The target is a DUF2442 domain-containing protein from Actinomycetes, or possibly one domain of it.

Target sequence: MNRRDARFTAGPYDGKFLVAEEDASGSIAALVCDGRPGALETIADFWFADLRELEIGVTEDGWNVEWLPSGSLGTPR

Starting nanobody, numbered sequentially along the chain: QVQLQESGGGLVQAGGSLRLSCKASGIISSDYITTWYRQAPGKERELVALITRGGRTATVDSVKGRFTISRDNVQNTVYLEMNNLKPEDTAVYYCNAWDHSRNQNYWGQGTQVTVSS

All structures and binding effects described here were computed, and none was measured.

## Step 1: Arg53Tyr + Thr59Arg

In the binder's CDR2, Arg53 lay against target Asp61, sharing a backbone hydrogen bond, while Thr59 grazed target Ile43 and Ala44. The variant scored far below the starting design and was dropped. It could not be placed reliably on the target. Either bulky newcomer may have disturbed the loop.

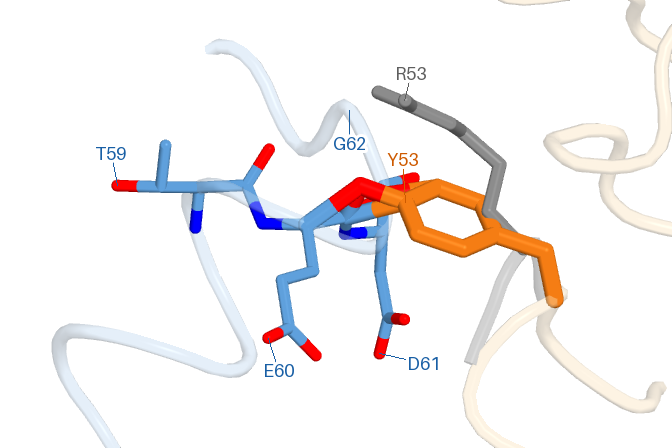
Arg53Tyr near target Glu60 and Asp61, with the old side chain gray, the new one orange and target residues blue. Throughout, dashed lines are the polar contacts of just the one model drawn; only those that persist from model to model count as bonds in the text.

## Step 2: Leu50Ser + Thr52Glu + Thr57Ile + Thr59Gly

Within CDR2, Leu50 nestled against target Pro12, Tyr13 and Trp63, and Thr52 touched target Trp63 and hydrogen-bonded to target Asp61. Thr57 and Thr59 made only glancing contacts. The set was predicted to be severely damaging, with no dependable binding geometry. Plausibly, serine gave up hydrophobic contact and glutamate repelled the target's aspartate.

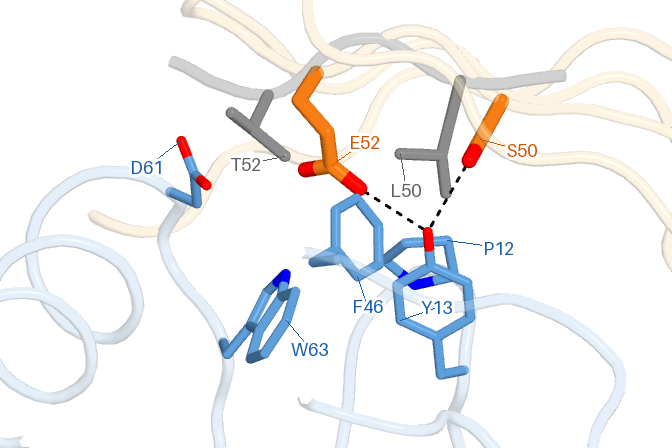
Thr52Glu and Leu50Ser with target Pro12, Tyr13, Asp61 and Trp63.

## Step 3: Leu50Ile + Arg56Asn

Alongside the hydrophobic Leu50, this step changed CDR2's Arg56, which lay across target Phe46 and Phe48, hydrogen-bonded to the target's Trp47 backbone and formed a salt bridge with its Asp61. The pair underperformed badly in silico, leaving the binder's position uncertain. Asparagine lacks arginine's reach and charge, though isoleucine's different branching may also have mattered.

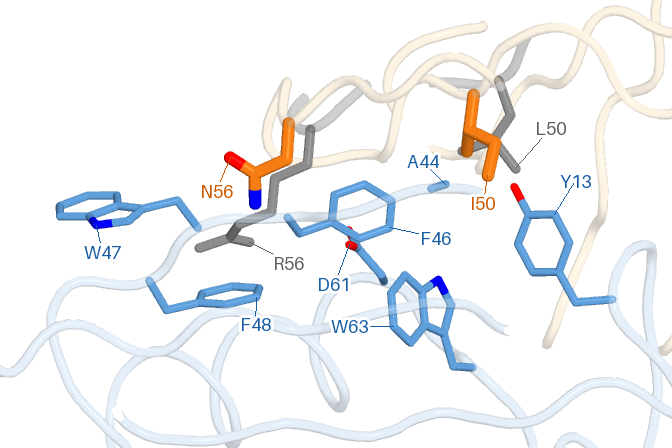
Leu50Ile and Arg56Asn with target Tyr13, Phe46, Phe48, Asp61 and Trp63.

## Step 4: Leu50Tyr + Thr57Ser

Binder Leu50 occupied the patch formed by target Pro12, Tyr13 and Trp63, whereas Thr57 only brushed target Asp45 and Phe46. The variant scored far below the working design, and no credible complex emerged. Since the threonine change was mild and peripheral, crowding by the tyrosine ring seemed the likelier cause.

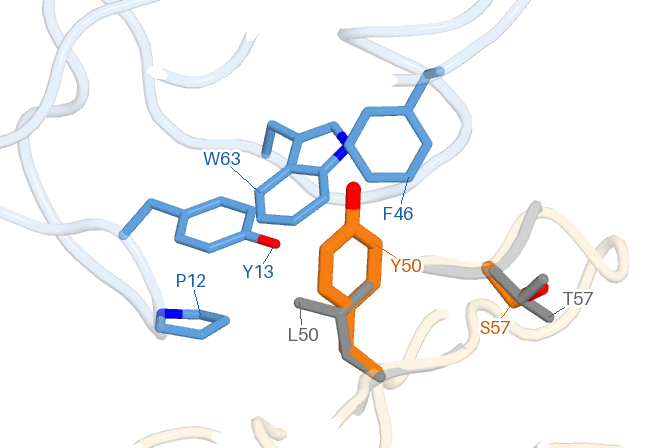
Leu50Tyr and Thr57Ser, overlaid on the earlier pose, with target Pro12, Tyr13, Phe46 and Trp63.

## Step 5: Ile33His + Thr52Asn + Gly54Glu + Thr57Tyr

CDR1's Ile33 rested on target Pro12, Gly62 and Trp63. Binder Thr52 and the Gly54 backbone both hydrogen-bonded to target Asp61, with Thr57 at the margin. Together the substitutions were predicted to be highly damaging, and the binding mode was unresolved. Polar histidine on a nonpolar patch and glutamate beside an aspartate were both plausible liabilities.

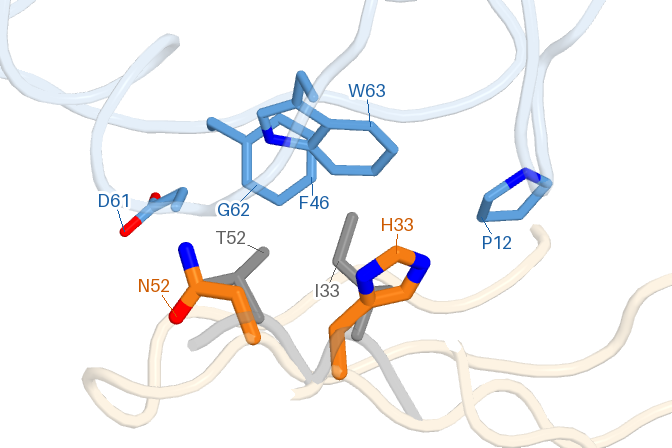
Ile33His and Thr52Asn, overlaid on the earlier pose, with target Pro12, Asp61, Gly62 and Trp63.

## Step 6: Ile33Leu + Thr52Val + Arg53Val + Arg56Tyr

Binder Ile33 touched the target around Trp63, while Thr52, Arg53 and Arg56 all engaged target Asp61. This combination underperformed by a wide margin in silico and gave no trustworthy pose. Valine lacks threonine's hydroxyl and tyrosine cannot form a salt bridge, so the aspartate probably lost polar partners.

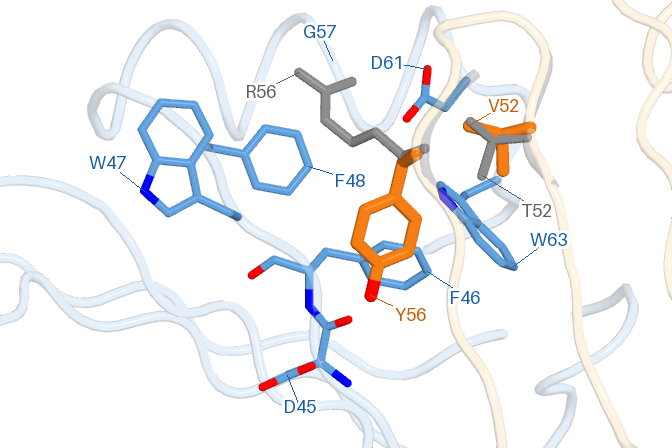
Arg56Tyr and Thr52Val, overlaid on the earlier pose, with target Phe46, Phe48, Asp61 and Trp63.

## Step 7: Arg56His + His100Tyr

Binder Arg56 spanned target Phe46, Phe48 and Asp61. In CDR3, His100 touched target Gly62 and hydrogen-bonded through its backbone to target Asn64. The result scored far below the working design, without a convincing placement. Histidine, shorter and mostly neutral, was probably a poor stand-in for arginine, but the tyrosine could have contributed.

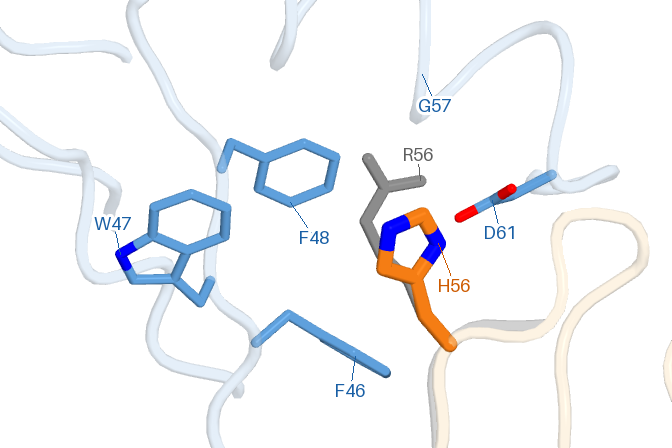
Arg56His, overlaid on the earlier pose, with target Phe46, Trp47, Phe48 and Asp61.

## Step 8: Arg53Ile + Ala58Ser

In CDR2, Arg53 met target Asp61 through close contact and a backbone hydrogen bond, and Ala58 sat against target Phe46. The pair was predicted to be advantageous and became the working design.

Ile53 and Ser58 kept those contacts. Binder Ile33 also reached target Asp61, while framework Leu47 lost touch with target Pro12. A backbone bond needs no charged side chain, which may be why arginine was dispensable here, but the contacts did not clearly explain the gain.

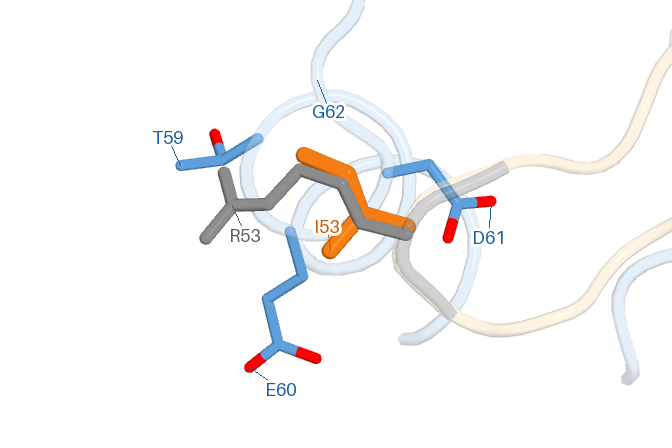
Arg53Ile with target Thr59, Glu60, Asp61 and Gly62.

## Step 9: Thr35Trp + Gly54Arg

CDR1's Thr35 skimmed target Pro12, and CDR2's Gly54 offered its backbone to target Asp61. The variant scored far below the working design and could not be positioned with confidence. Both side chains grew greatly: tryptophan may have crowded the interface, or the loop may have needed glycine's flexibility.

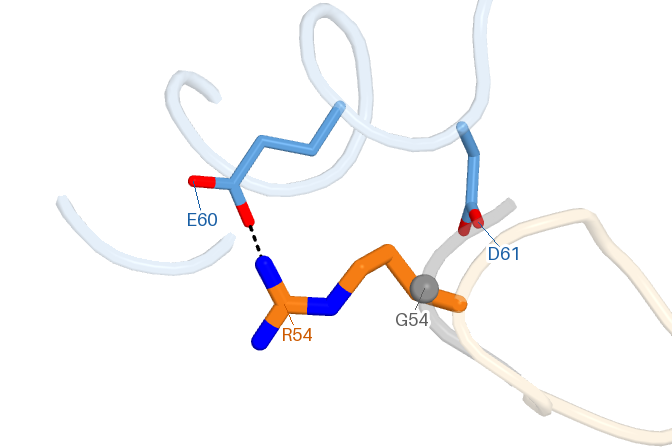
Gly54Arg beside target Glu60 and Asp61.

## Step 10: Ile53Leu + Arg56Ile

Binder Ile53 adjoined target Asp61, and Arg56 by now paired with both target Glu53 and Asp61 while lying over the phenylalanines. These substitutions were predicted to be very damaging, and no reliable complex was obtained. Isoleucine at 56 offered nothing to either acid, a likely cause, although Leu53 could not be excluded.

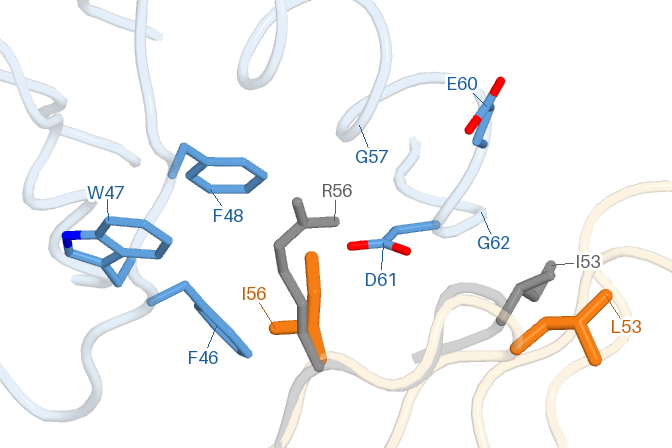
Arg56Ile and Ile53Leu, overlaid on the earlier pose, with target Phe46, Phe48, Glu60 and Asp61.

## Step 11: Ser29Leu + His100Asn + Ser101Arg + Gln104Arg

Of these binder residues, only His100 touched the target consistently, at Gly62 and Asn64. Ser29 was in CDR1 and the rest in CDR3. The variant outperformed the working design in silico, and all four substitutions were carried forward.

Asn100 kept histidine's contacts and added a hydrogen bond to the backbone of target Gly62. Binder Arg56 settled against target Asp61 as Ile33 left it, and Trp98 lost its hydrogen bond to target Asn64. The new amide bond may have helped. So might the added positive charge near an acidic target, although none of the other new residues made lasting contact.

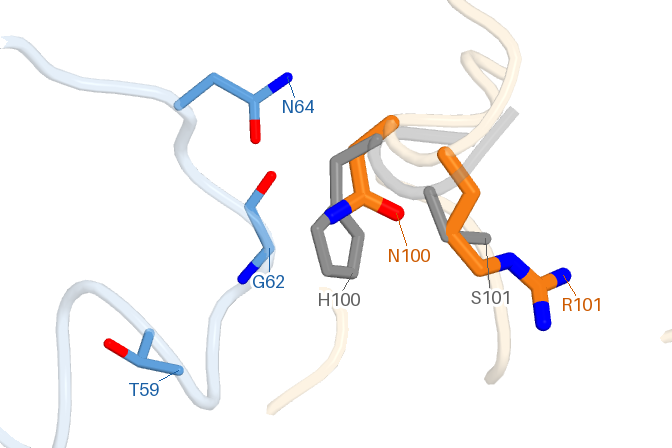
His100Asn and Ser101Arg with target Thr59, Gly62 and Asn64.

## Step 12: Ser58Ala + Asn100Gln

Binder Ser58 touched target Phe46, and Asn100 hydrogen-bonded to target Gly62 and Asn64. The pair scored far below the working design, with the binder's placement in doubt. Alanine had been accommodated at 58 in the starting design, so suspicion fell on glutamine, whose extra carbon may have misplaced the amide.

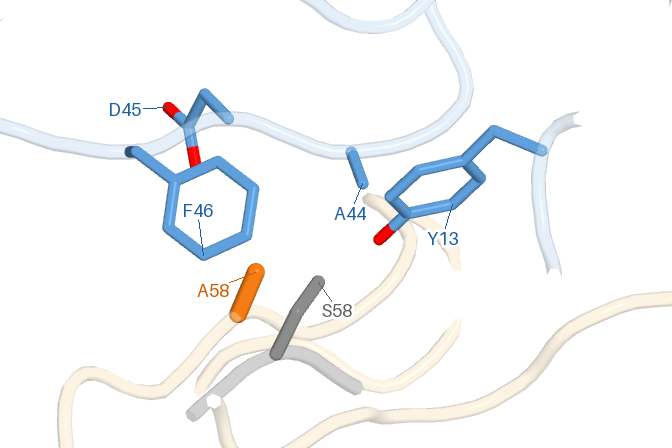
Ser58Ala with target Tyr13, Ala44, Asp45 and Phe46.

## Step 13: Leu50Ala + Ser58Gly

In CDR2, Leu50 covered target Pro12, Tyr13 and Trp63, and Ser58 abutted target Phe46. Trimming both was predicted to be severely damaging and produced no dependable arrangement. The smaller residues probably left gaps against the aromatic surface, and glycine may have loosened the backbone.

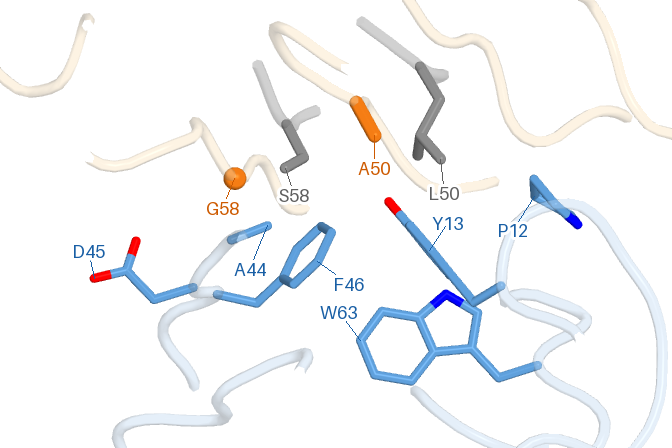
Leu50Ala and Ser58Gly with target Pro12, Tyr13, Phe46 and Trp63.

## Step 14: Ser58Pro + Arg102Leu

Binder Ser58 lay against target Phe46, while CDR3's Arg102 had no persistent target contact. This variant scored above the working design and replaced it.

Pro58 stayed against Phe46, and Leu102 remained clear of the target. New backbone hydrogen bonds joined binder Thr59 to target Asp45 and the binder's framework Asp61 to target Ile43. Arg56 showed its salt bridge to target Glu53 but lost its bond to target Trp47, and Asn100 lost its bond to target Asn64. Proline may have stiffened this stretch in a shape suited to the target's strand, though its effect was not isolated.

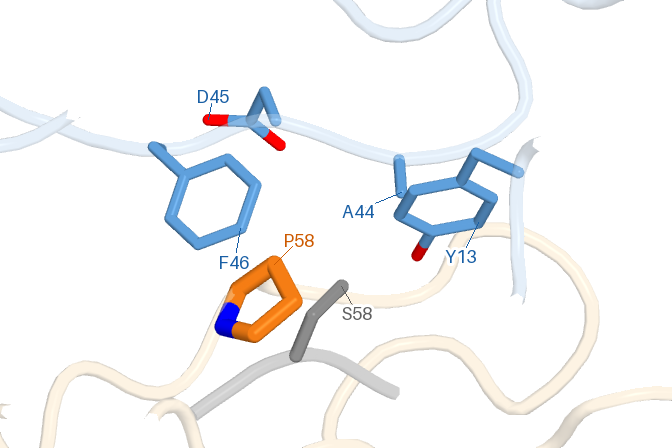
Ser58Pro with target Tyr13, Ala44, Asp45 and Phe46.

## Step 15: Leu50Pro + Gly55Asp

Binder Leu50 sat on the patch around target Trp63, and Gly55 lightly touched target Asp61. In silico, the pair underperformed heavily.

Pro50 only grazed target Tyr13, and Asp55 made no lasting contact. Binder Ile33 shifted from target Gly62 and Trp63 to Asp61, and Thr52 lost its hydrogen bond to that aspartate. New hydrogen bonds from binder Tyr37 to target Pro12 and binder Ile53 to target Asp61 apparently could not offset the eroded hydrophobic contact.

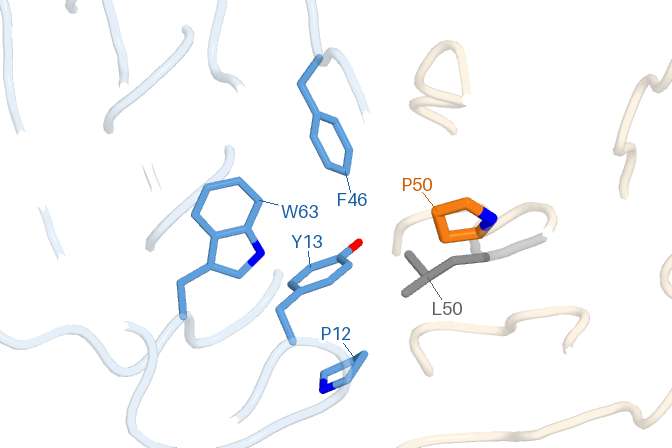
Leu50Pro with target Pro12, Tyr13, Phe46 and Trp63.

## Step 16: Ile53Leu + Pro58Ser

In CDR2, Ile53 rested against target Asp61 and Pro58 against target Phe46. The variant scored far below the working design.

Leu53 made a backbone bond with target Asp61 and reached target Gly62, Ser58 hydrogen-bonded to the target's Asp45 backbone, and Asn100 regained its bond to target Asn64. However, the backbone pairing with target Ile43 and Asp45 vanished, as did binder Thr52's contact with target Phe46. This supported the idea that proline organized the pairing, although leucine may have shared responsibility for the drop.

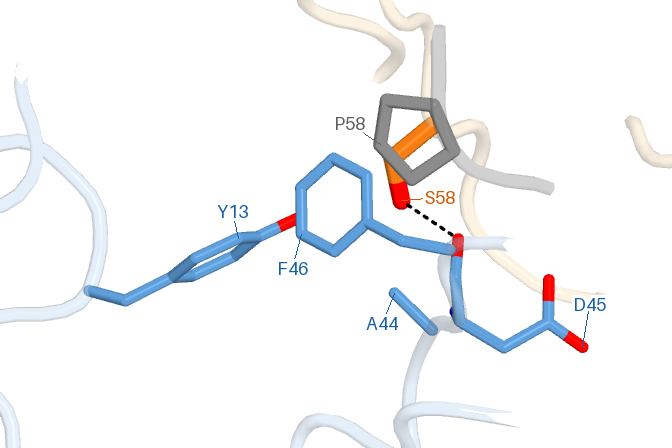
Pro58Ser with target Tyr13, Ala44, Asp45 and Phe46.

## Step 17: Leu50Gly + Gly54Ser

Binder Leu50 contacted target Pro12, Tyr13 and Trp63, and the Gly54 backbone bonded to target Asp61. The changes were predicted to be strongly damaging, leaving no credible pose. Removing the leucine side chain probably opened a cavity, and serine may have strained the loop.

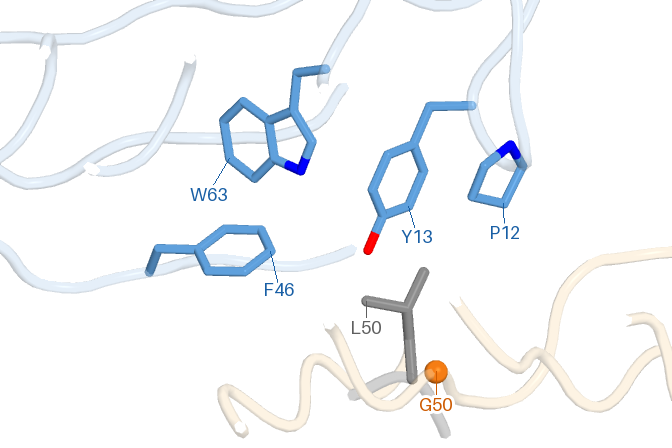
Leu50Gly with target Pro12, Tyr13, Phe46 and Trp63.

## Step 18: Leu50Glu + Asn100Lys

Binder Leu50 lay on the target's Pro12, Tyr13 and Trp63 patch, and Asn100 hydrogen-bonded to the target's Gly62 backbone. The variant fell far short of the working design in silico.

Glu50 touched and hydrogen-bonded to target Tyr13 alone, while Lys100 touched target Gly62 without bonding. Binder Ile33 and Thr52 both lost target Trp63. Pro58 reached target Ala44, and binder Asp61 no longer sat close to the like-charged target Asp45, but these gains were seemingly outweighed by placing a charge on a hydrophobic patch.

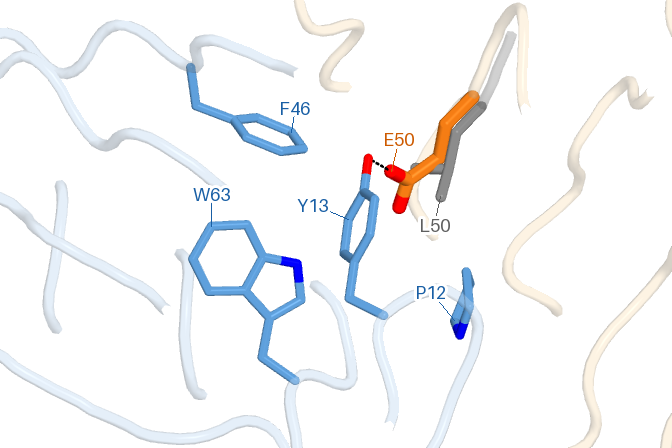
Leu50Glu with target Pro12, Tyr13, Phe46 and Trp63.

## The resulting design

The best design was that of step 14, which scored far above the start and had a confidently predicted interface. It carried Ser29Leu + Arg53Ile + Ala58Pro + His100Asn + Ser101Arg + Arg102Leu + Gln104Arg.

Final sequence: QVQLQESGGGLVQAGGSLRLSCKASGIILSDYITTWYRQAPGKERELVALITIGGRTPTVDSVKGRFTISRDNVQNTVYLEMNNLKPEDTAVYYCNAWDNRLNRNYWGQGTQVTVSS

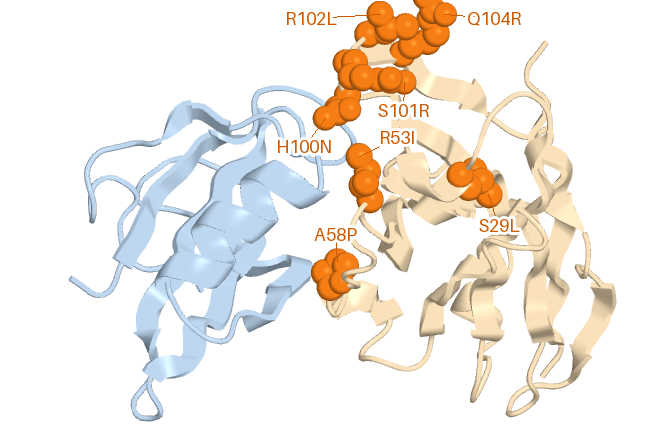
The final complex, with the target pale blue, the binder pale orange and side chains that differ from the start as orange spheres.

## What the target wants

The predictions favored close hydrophobic cover of the target's loops: binder Leu50 on Pro12, Tyr13 and Trp63, flanked by Ile33 and Leu47, with Trp98 over target Ala10 to Pro12. Target Asp61 was best served by Thr52's hydroxyl, Gly54's backbone and a long, positive Arg56, which also reached target Glu53, Phe46 and Phe48.

They also favored isoleucine at binder position 53, a short amide at 100 facing target Gly62, and proline at 58, which accompanied backbone pairing with target Ile43 and Asp45.

The changes to avoid, by these predictions, were resizing, reshaping or charging Leu50, replacing Thr52, Gly54 or Arg56, and lengthening Asn100. Because substitutions always came in groups, each of these preferences remained an inference.